# A nanobody against a DUF503 domain-containing protein

The target is a DUF503 domain-containing protein from a Planctomycetota bacterium, and the binder is a 114-residue nanobody.

Target sequence: MFVAIIQVELRLHEPRTLKERRRIVNSLKERVHRRFKVAIAEVGDTSVYRSAQLGISLVSNEARHARERAQKVVEFIENAPDSEVVDVQTEVI

Starting design: QVQLVESGGGLVQVGGSLRLSCVVSGSIYSLLIVGWYRQAPGKRREMVADITSKGRIKYAGSVKGRFTISRDNAKKTSYLQMNNVKPEDTGVYYCRLRRAFSYWGQGTQVTVSS

Numbering is sequential along each chain, not by an antibody scheme. All structures and outcomes here come from computation, and no affinity has been measured.

The starting design lies across a target helix and the adjacent strands. In CDR1, Leu32 touches the target's Glu78, and Ile33 rests on its Val85, Val86 and Asp87. CDR2 gathers around target Glu84. In CDR3, Arg98 and Arg99 form salt bridges with target Asp87 and Glu75, while Ala100 and Phe101 sit where helix meets strand. Each step makes substitutions in the incumbent, the best design so far.

## 1. Binder positions 34 and 52

The Val34Ile, Thr52Ala variant is predicted to engage the target more strongly than the starting design, and becomes the incumbent. Position 34 makes no steady contact either way. Ala52 gives up threonine's hydrogen bond to target Glu84 but packs against Glu84 and Val86. Binder Arg56 loses its Glu84 salt bridge, while Tyr29 gains contacts with target Glu75 and Asn79, and Ser30 bonds to target Glu78. The loops may be settling differently, but neither substitution can be credited alone.

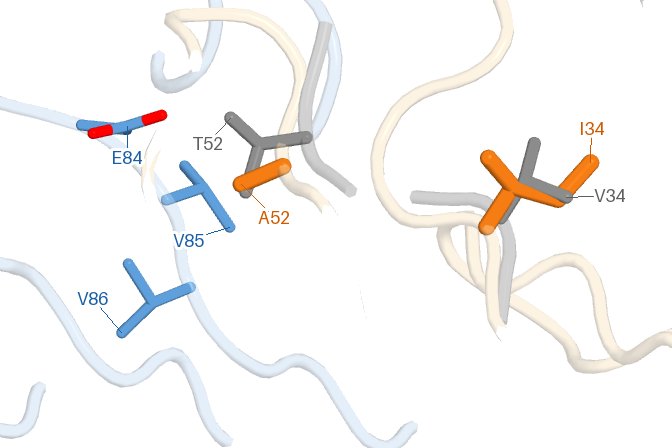
Thr52Ala and Val34Ile near target Glu84, Val85 and Val86, with old side chains gray, new ones orange and target residues blue. Dashes in these pictures mark polar contacts in a single prediction; a bond that most other predictions lack is treated as absent in the text.

## 2. Binder positions 32 and 101

With Leu32Phe and Phe101Tyr, the binder is expected to bind far less tightly, and the incumbent stays. No reliable pose emerges. Leu32 had packed on target Glu78 and Val85, and Phe101 on Arg67, Gln71, Thr90 and Val92. Both replacements are larger, so crowding at either site is plausible.

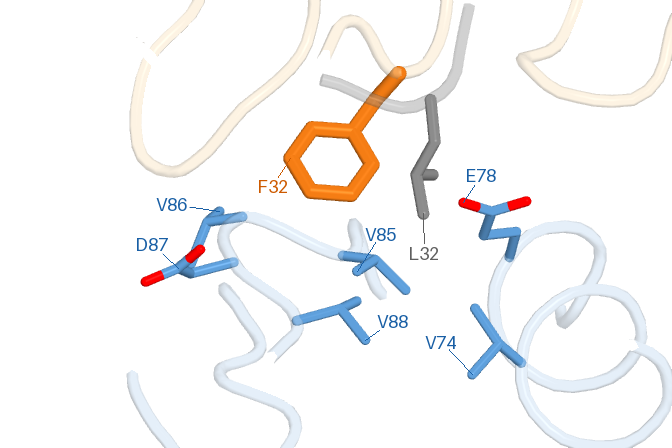
Leu32Phe with target Val74, Glu78 and Val85 through Val88.

## 3. Binder positions 29, 30, 52 and 56

For the Tyr29Asn, Ser30Ala, Ala52Tyr, Arg56Lys variant, computed binding is far weaker than the incumbent's, and it is discarded. Its placement is uncertain. Alanine cannot keep Ser30's side-chain bond to target Glu78, and tyrosine may not fit where Ala52 meets target Glu84 and Val86, but the four effects cannot be separated.

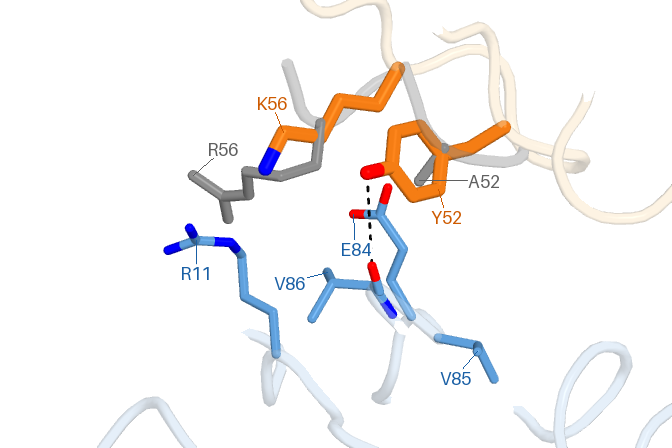
Arg56Lys and Ala52Tyr beside target Arg11, Glu84, Val85 and Val86.

## 4. Binder positions 29, 32, 33 and 55

The Tyr29Asn, Leu32Pro, Ile33Val, Gly55Leu variant is predicted to engage the target much less strongly, so the incumbent stands. The model finds no convincing arrangement. Proline may distort CDR1, valine shortens the side chain lying on target Val85 through Asp87, and leucine may strain the turn where Gly55's backbone bonds to target Glu84.

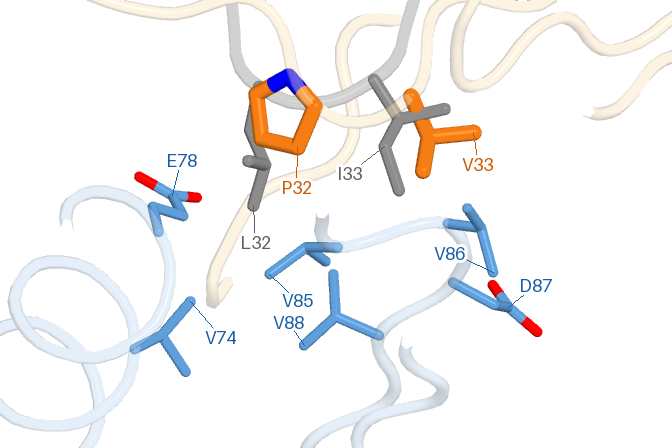
Leu32Pro and Ile33Val near target Glu78 and Val85 through Val88.

## 5. Binder positions 30, 53, 98 and 100

With Ser30Gly, Ser53Asp, Arg98Lys and Ala100Gly, much looser binding is expected, and none is kept. The complex has no dependable geometry. Asp53 would bring negative charge near target Glu78 and Glu84. Lysine retains Arg98's charge but may pair less well with target Asp87, and glycine removes the methyl group with which Ala100 meets target Gln71 and Val74.

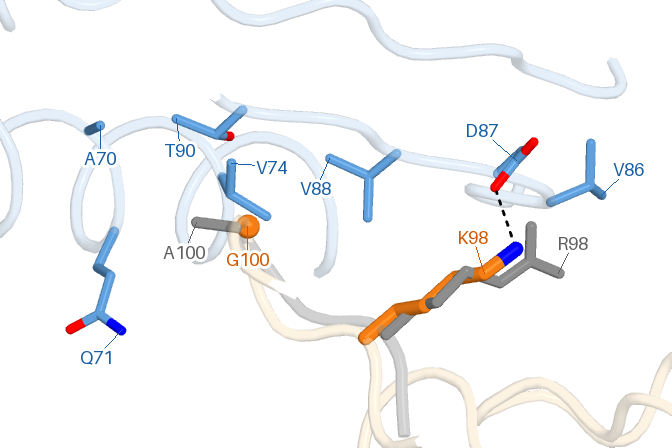
Ala100Gly and Arg98Lys among target Gln71, Val74, Asp87 and Thr90.

## 6. Binder positions 54 and 99

For the Lys54Ser, Arg99His variant, modelled binding is weaker than that of the incumbent, which remains. Ser54 still bonds to target Glu84 but loses lysine's hydrogen bonds to the backbone of Ala80 and Ser83. His99 packs on target Val74 and Glu75 in place of a salt bridge to Glu75. Binder Arg56 regains its Glu84 salt bridge, but Ile33 loses contact with target Val85 and Asp87, and Tyr29 its bond to Asn79. Either substitution could be responsible.

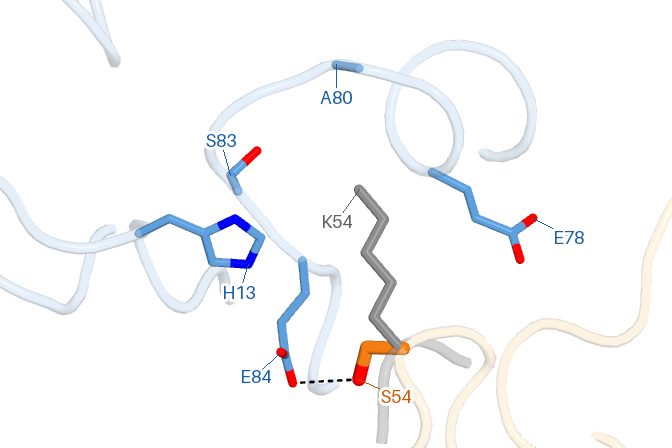
Lys54Ser beside target Glu78, Ala80, Ser83 and Glu84.

## 7. Binder positions 29, 53, 98 and 100

The Tyr29Asp, Ser53Asp, Arg98Asn, Ala100Leu variant is predicted to engage the target far less strongly and is set aside. It cannot be placed with confidence. The aspartates would face an acidic surface around target Glu78, while Asn98 cannot form a salt bridge with Asp87. Leucine may also be too large where the binder's backbone bonds to target Thr90.

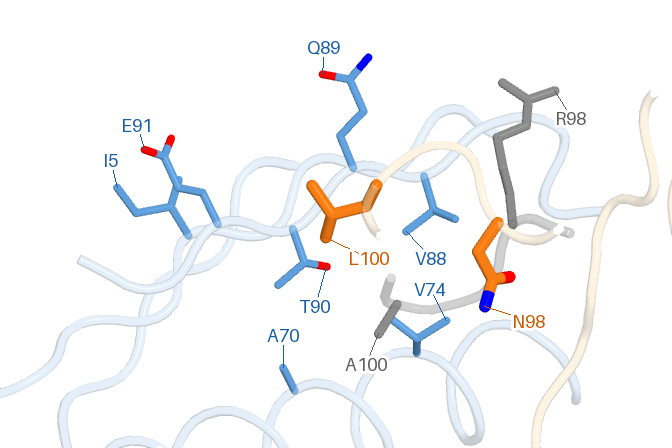
Ala100Leu and Arg98Asn, overlaid on the incumbent's pose, near target Ala70, Val74, Val88 and Thr90.

## 8. Binder position 56

With Arg56Phe, the binder is expected to bind more tightly, and this variant becomes the incumbent. Arg56 had packed on target Arg11 and Val86, holding two positive charges close together. Phe56 keeps that packing and the backbone hydrogen bond to target Glu84. The gain probably comes from relieving repulsion while offering a flat, nonpolar face. It appears even though binder Tyr29 and Ser30 lose their hydrogen bonds to target Asn79 and Glu78.

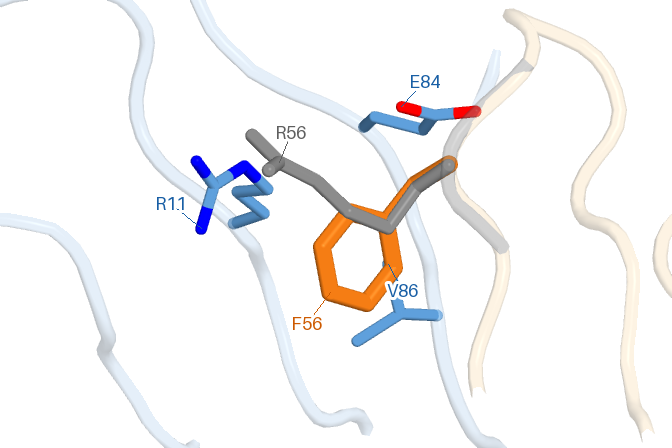
Arg56Phe against target Arg11, Glu84 and Val86.

## 9. Binder position 99

For the Arg99Gln variant, computed binding is about on par with that of the incumbent, which is retained. Arg99 had packed on target Gln71 and paired with Glu75, whereas Gln99 only grazes Val88. The salt bridge thus seems dispensable, perhaps because water competes well for both charges.

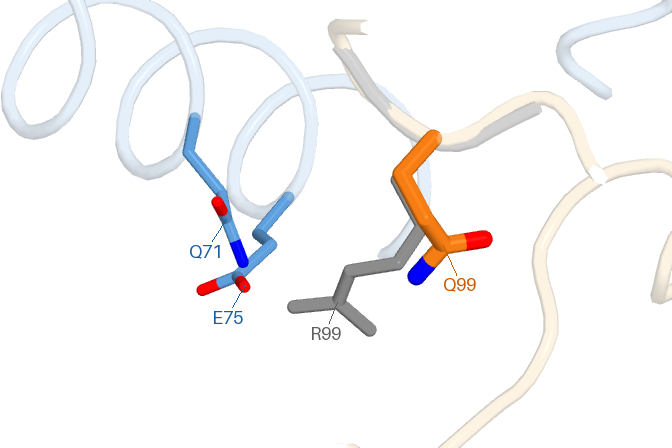
Arg99Gln near target Gln71 and Glu75.

## 10. Binder positions 29, 32, 99 and 102

The Tyr29Ser, Leu32Ile, Arg99Gln, Ser102Asp variant is predicted to engage the target more strongly and takes over as incumbent. Positions 29 and 102 have no steady contact before or after. Ile32 packs on target Glu78 and Val85 as leucine did, Gln99 again gives up the Glu75 salt bridge, and binder Lys54 loses a bond to the Glu78 backbone. These contacts do not explain the gain. Arg99Gln alone made little difference, which points to the other substitutions or their combination.

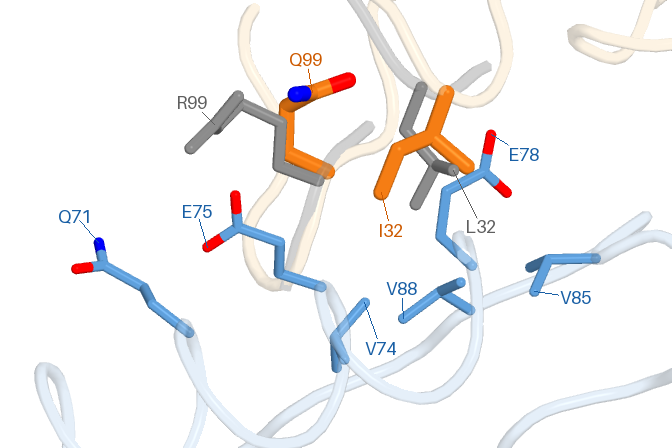
Leu32Ile and Arg99Gln with target Val74, Glu75, Glu78, Val85 and Val88.

## 11. Binder positions 101 and 102

With Phe101Gly and Asp102Ser, the binder is expected to bind less tightly, and the incumbent holds. Phe101 had covered target Arg67, Ala70, Gln71, Thr90 and Val92, but glycine merely brushes Gln71. Binder Ala100 gains contacts with target Ala70 and Gln71, evidently too little to compensate. The missing ring is the likelier cause, although position 102, without steady contacts, could matter indirectly.

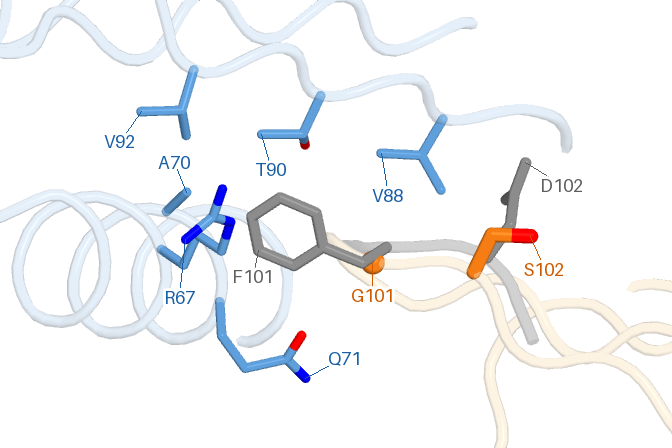
Phe101Gly and Asp102Ser near target Arg67, Ala70, Gln71, Thr90 and Val92.

## 12. Binder positions 32, 33, 53 and 56

For the Ile32Trp, Ile33Leu, Ser53Asp, Phe56Leu variant, predicted binding is much weaker, and the incumbent continues. No trustworthy pose is found. Tryptophan may overfill the space by target Glu78 and Val85, and aspartate would set a like charge against Glu78, Ser53's hydrogen-bond partner. The two leucines also reshape the surfaces that meet target Val86.

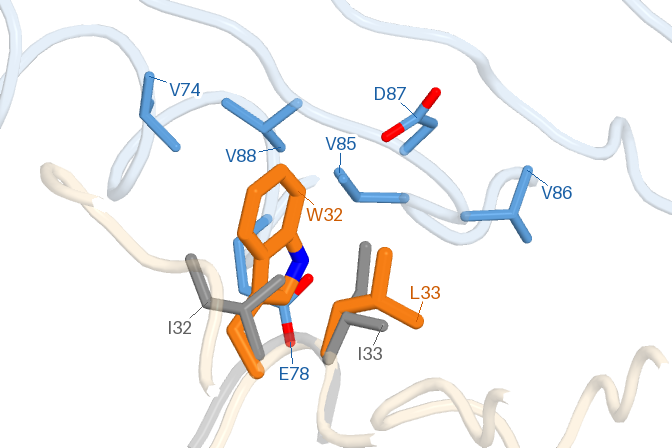
Ile32Trp and Ile33Leu, superposed on the incumbent's pose, near target Glu78 and Val85 through Val88.

## 13. Binder positions 33 and 98

The Ile33Tyr, Arg98Asn variant is modelled as engaging the target far less strongly and is not kept. Tyr33 touches only target Val86, where isoleucine also reached Val85 and Asp87, and Asn98 trades the Asp87 salt bridge for contact with Val88. Both bond to the target's backbone, and binder Arg96 now pairs with Asp87. However, binder Ala52 leaves target Val86, and Lys58 loses a salt bridge with target Glu9. The new bonds apparently cannot offset the disturbed fit along the strand.

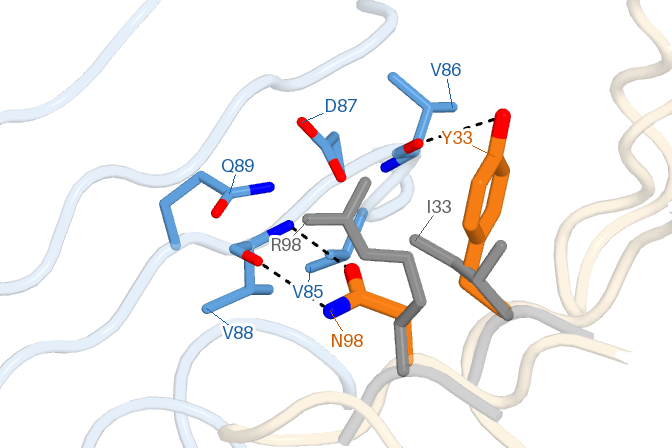
Ile33Tyr and Arg98Asn along target Val85 through Gln89.

## 14. Binder positions 52 and 98

With Ala52Tyr and Arg98Met, far looser binding is expected, leaving the incumbent in place. The binding mode is unresolved. Methionine offers length but no charge for target Asp87, and tyrosine again brings bulk to Ala52's close contact with target Glu84 and Val86. Either could suffice.

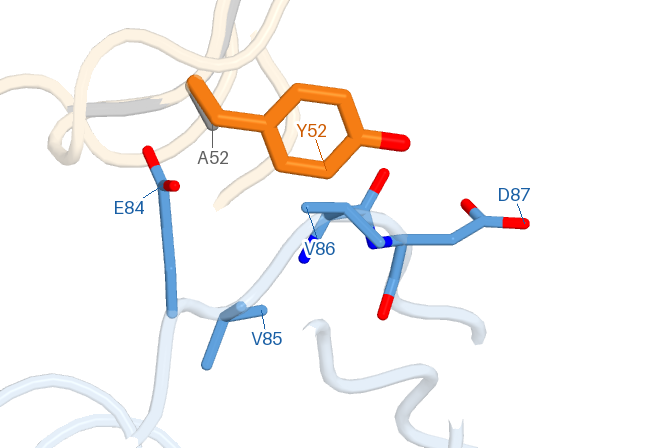
Ala52Tyr, laid over the incumbent's pose, beside target Glu84 through Asp87.

## 15. Binder position 100

For the Ala100Thr variant, computed binding roughly matches that of the incumbent, which stays. Threonine keeps alanine's packing on target Gln71 and Val74 and its backbone bond to Thr90, adding packing on Ala70 and Thr90. There seems to be room for a small branched residue, though the cost of burying a hydroxyl may cancel the extra contact.

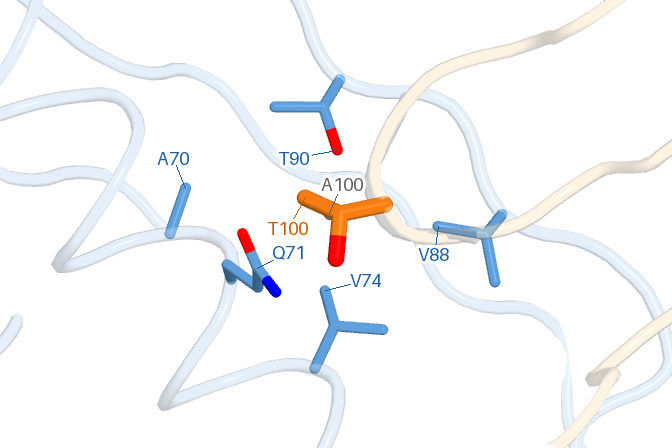
Ala100Thr among target Ala70, Gln71, Val74, Val88 and Thr90.

## 16. Binder positions 58 and 98

The Lys58Glu, Arg98Asn variant is predicted to engage the target much less strongly and is dropped. Its position on the target is unclear. Lys58 had paired with target Glu9 and packed on Val86, and Arg98 had paired with Asp87. Removing both salt bridges and placing an acid opposite Glu9 probably spoils the charge match.

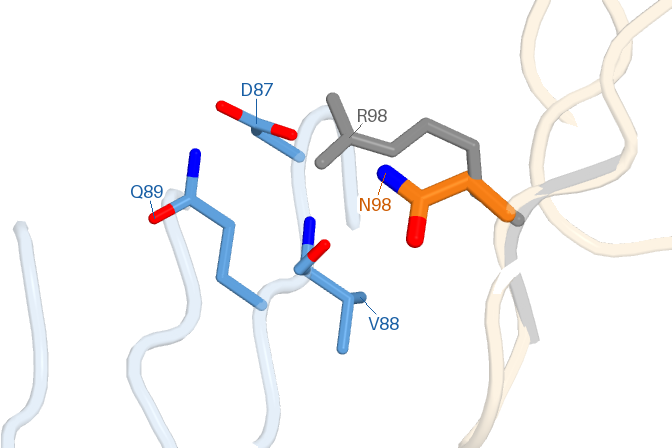
Arg98Asn, shown on the incumbent's pose, near target Asp87, Val88 and Gln89.

## The resulting design and what the target wants

The best design is that of step 10, carrying Tyr29Ser, Leu32Ile, Val34Ile, Thr52Ala, Arg56Phe, Arg99Gln and Ser102Asp. Its interface is modelled with confidence, and its predicted binding is far stronger than that of the starting design.

Final design: QVQLVESGGGLVQVGGSLRLSCVVSGSISSLIIIGWYRQAPGKRREMVADIASKGFIKYAGSVKGRFTISRDNAKKTSYLQMNNVKPEDTGVYYCRLRQAFDYWGQGTQVTVSS

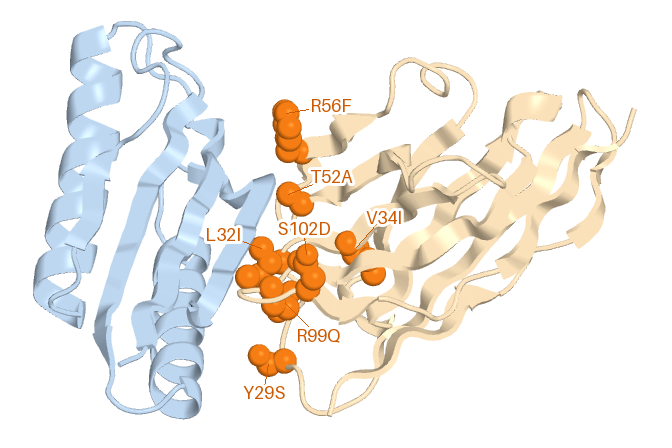
The whole final complex, with the target pale blue, the binder pale orange and side chains that differ from the start as orange spheres.

The predictions favor compact nonpolar side chains along the target's Glu84 to Asp87 strand: isoleucine at binder positions 32 and 33, and alanine at 52. They favor phenylalanine at 56, against target Arg11 and Val86, the only gain traced to a single substitution. Between helix and strand, they favor alanine or threonine at 100 and phenylalanine at 101.

Around this packing, the favored polar partners are binder Ser53 for target Glu78, Lys54 for the backbone of Ala80 and Ser83, Lys58 for Glu9, and Arg98 for Asp87. Every variant lacking Arg98 fares far worse, though each has other changes too. Position 99 needs no charge.

The predictions argue against arginine opposite target Arg11 and, more tentatively because these substitutions come in groups, against acids at binder positions 53 and 58, large aromatics at 32, 33 and 52, and removing the ring at 101.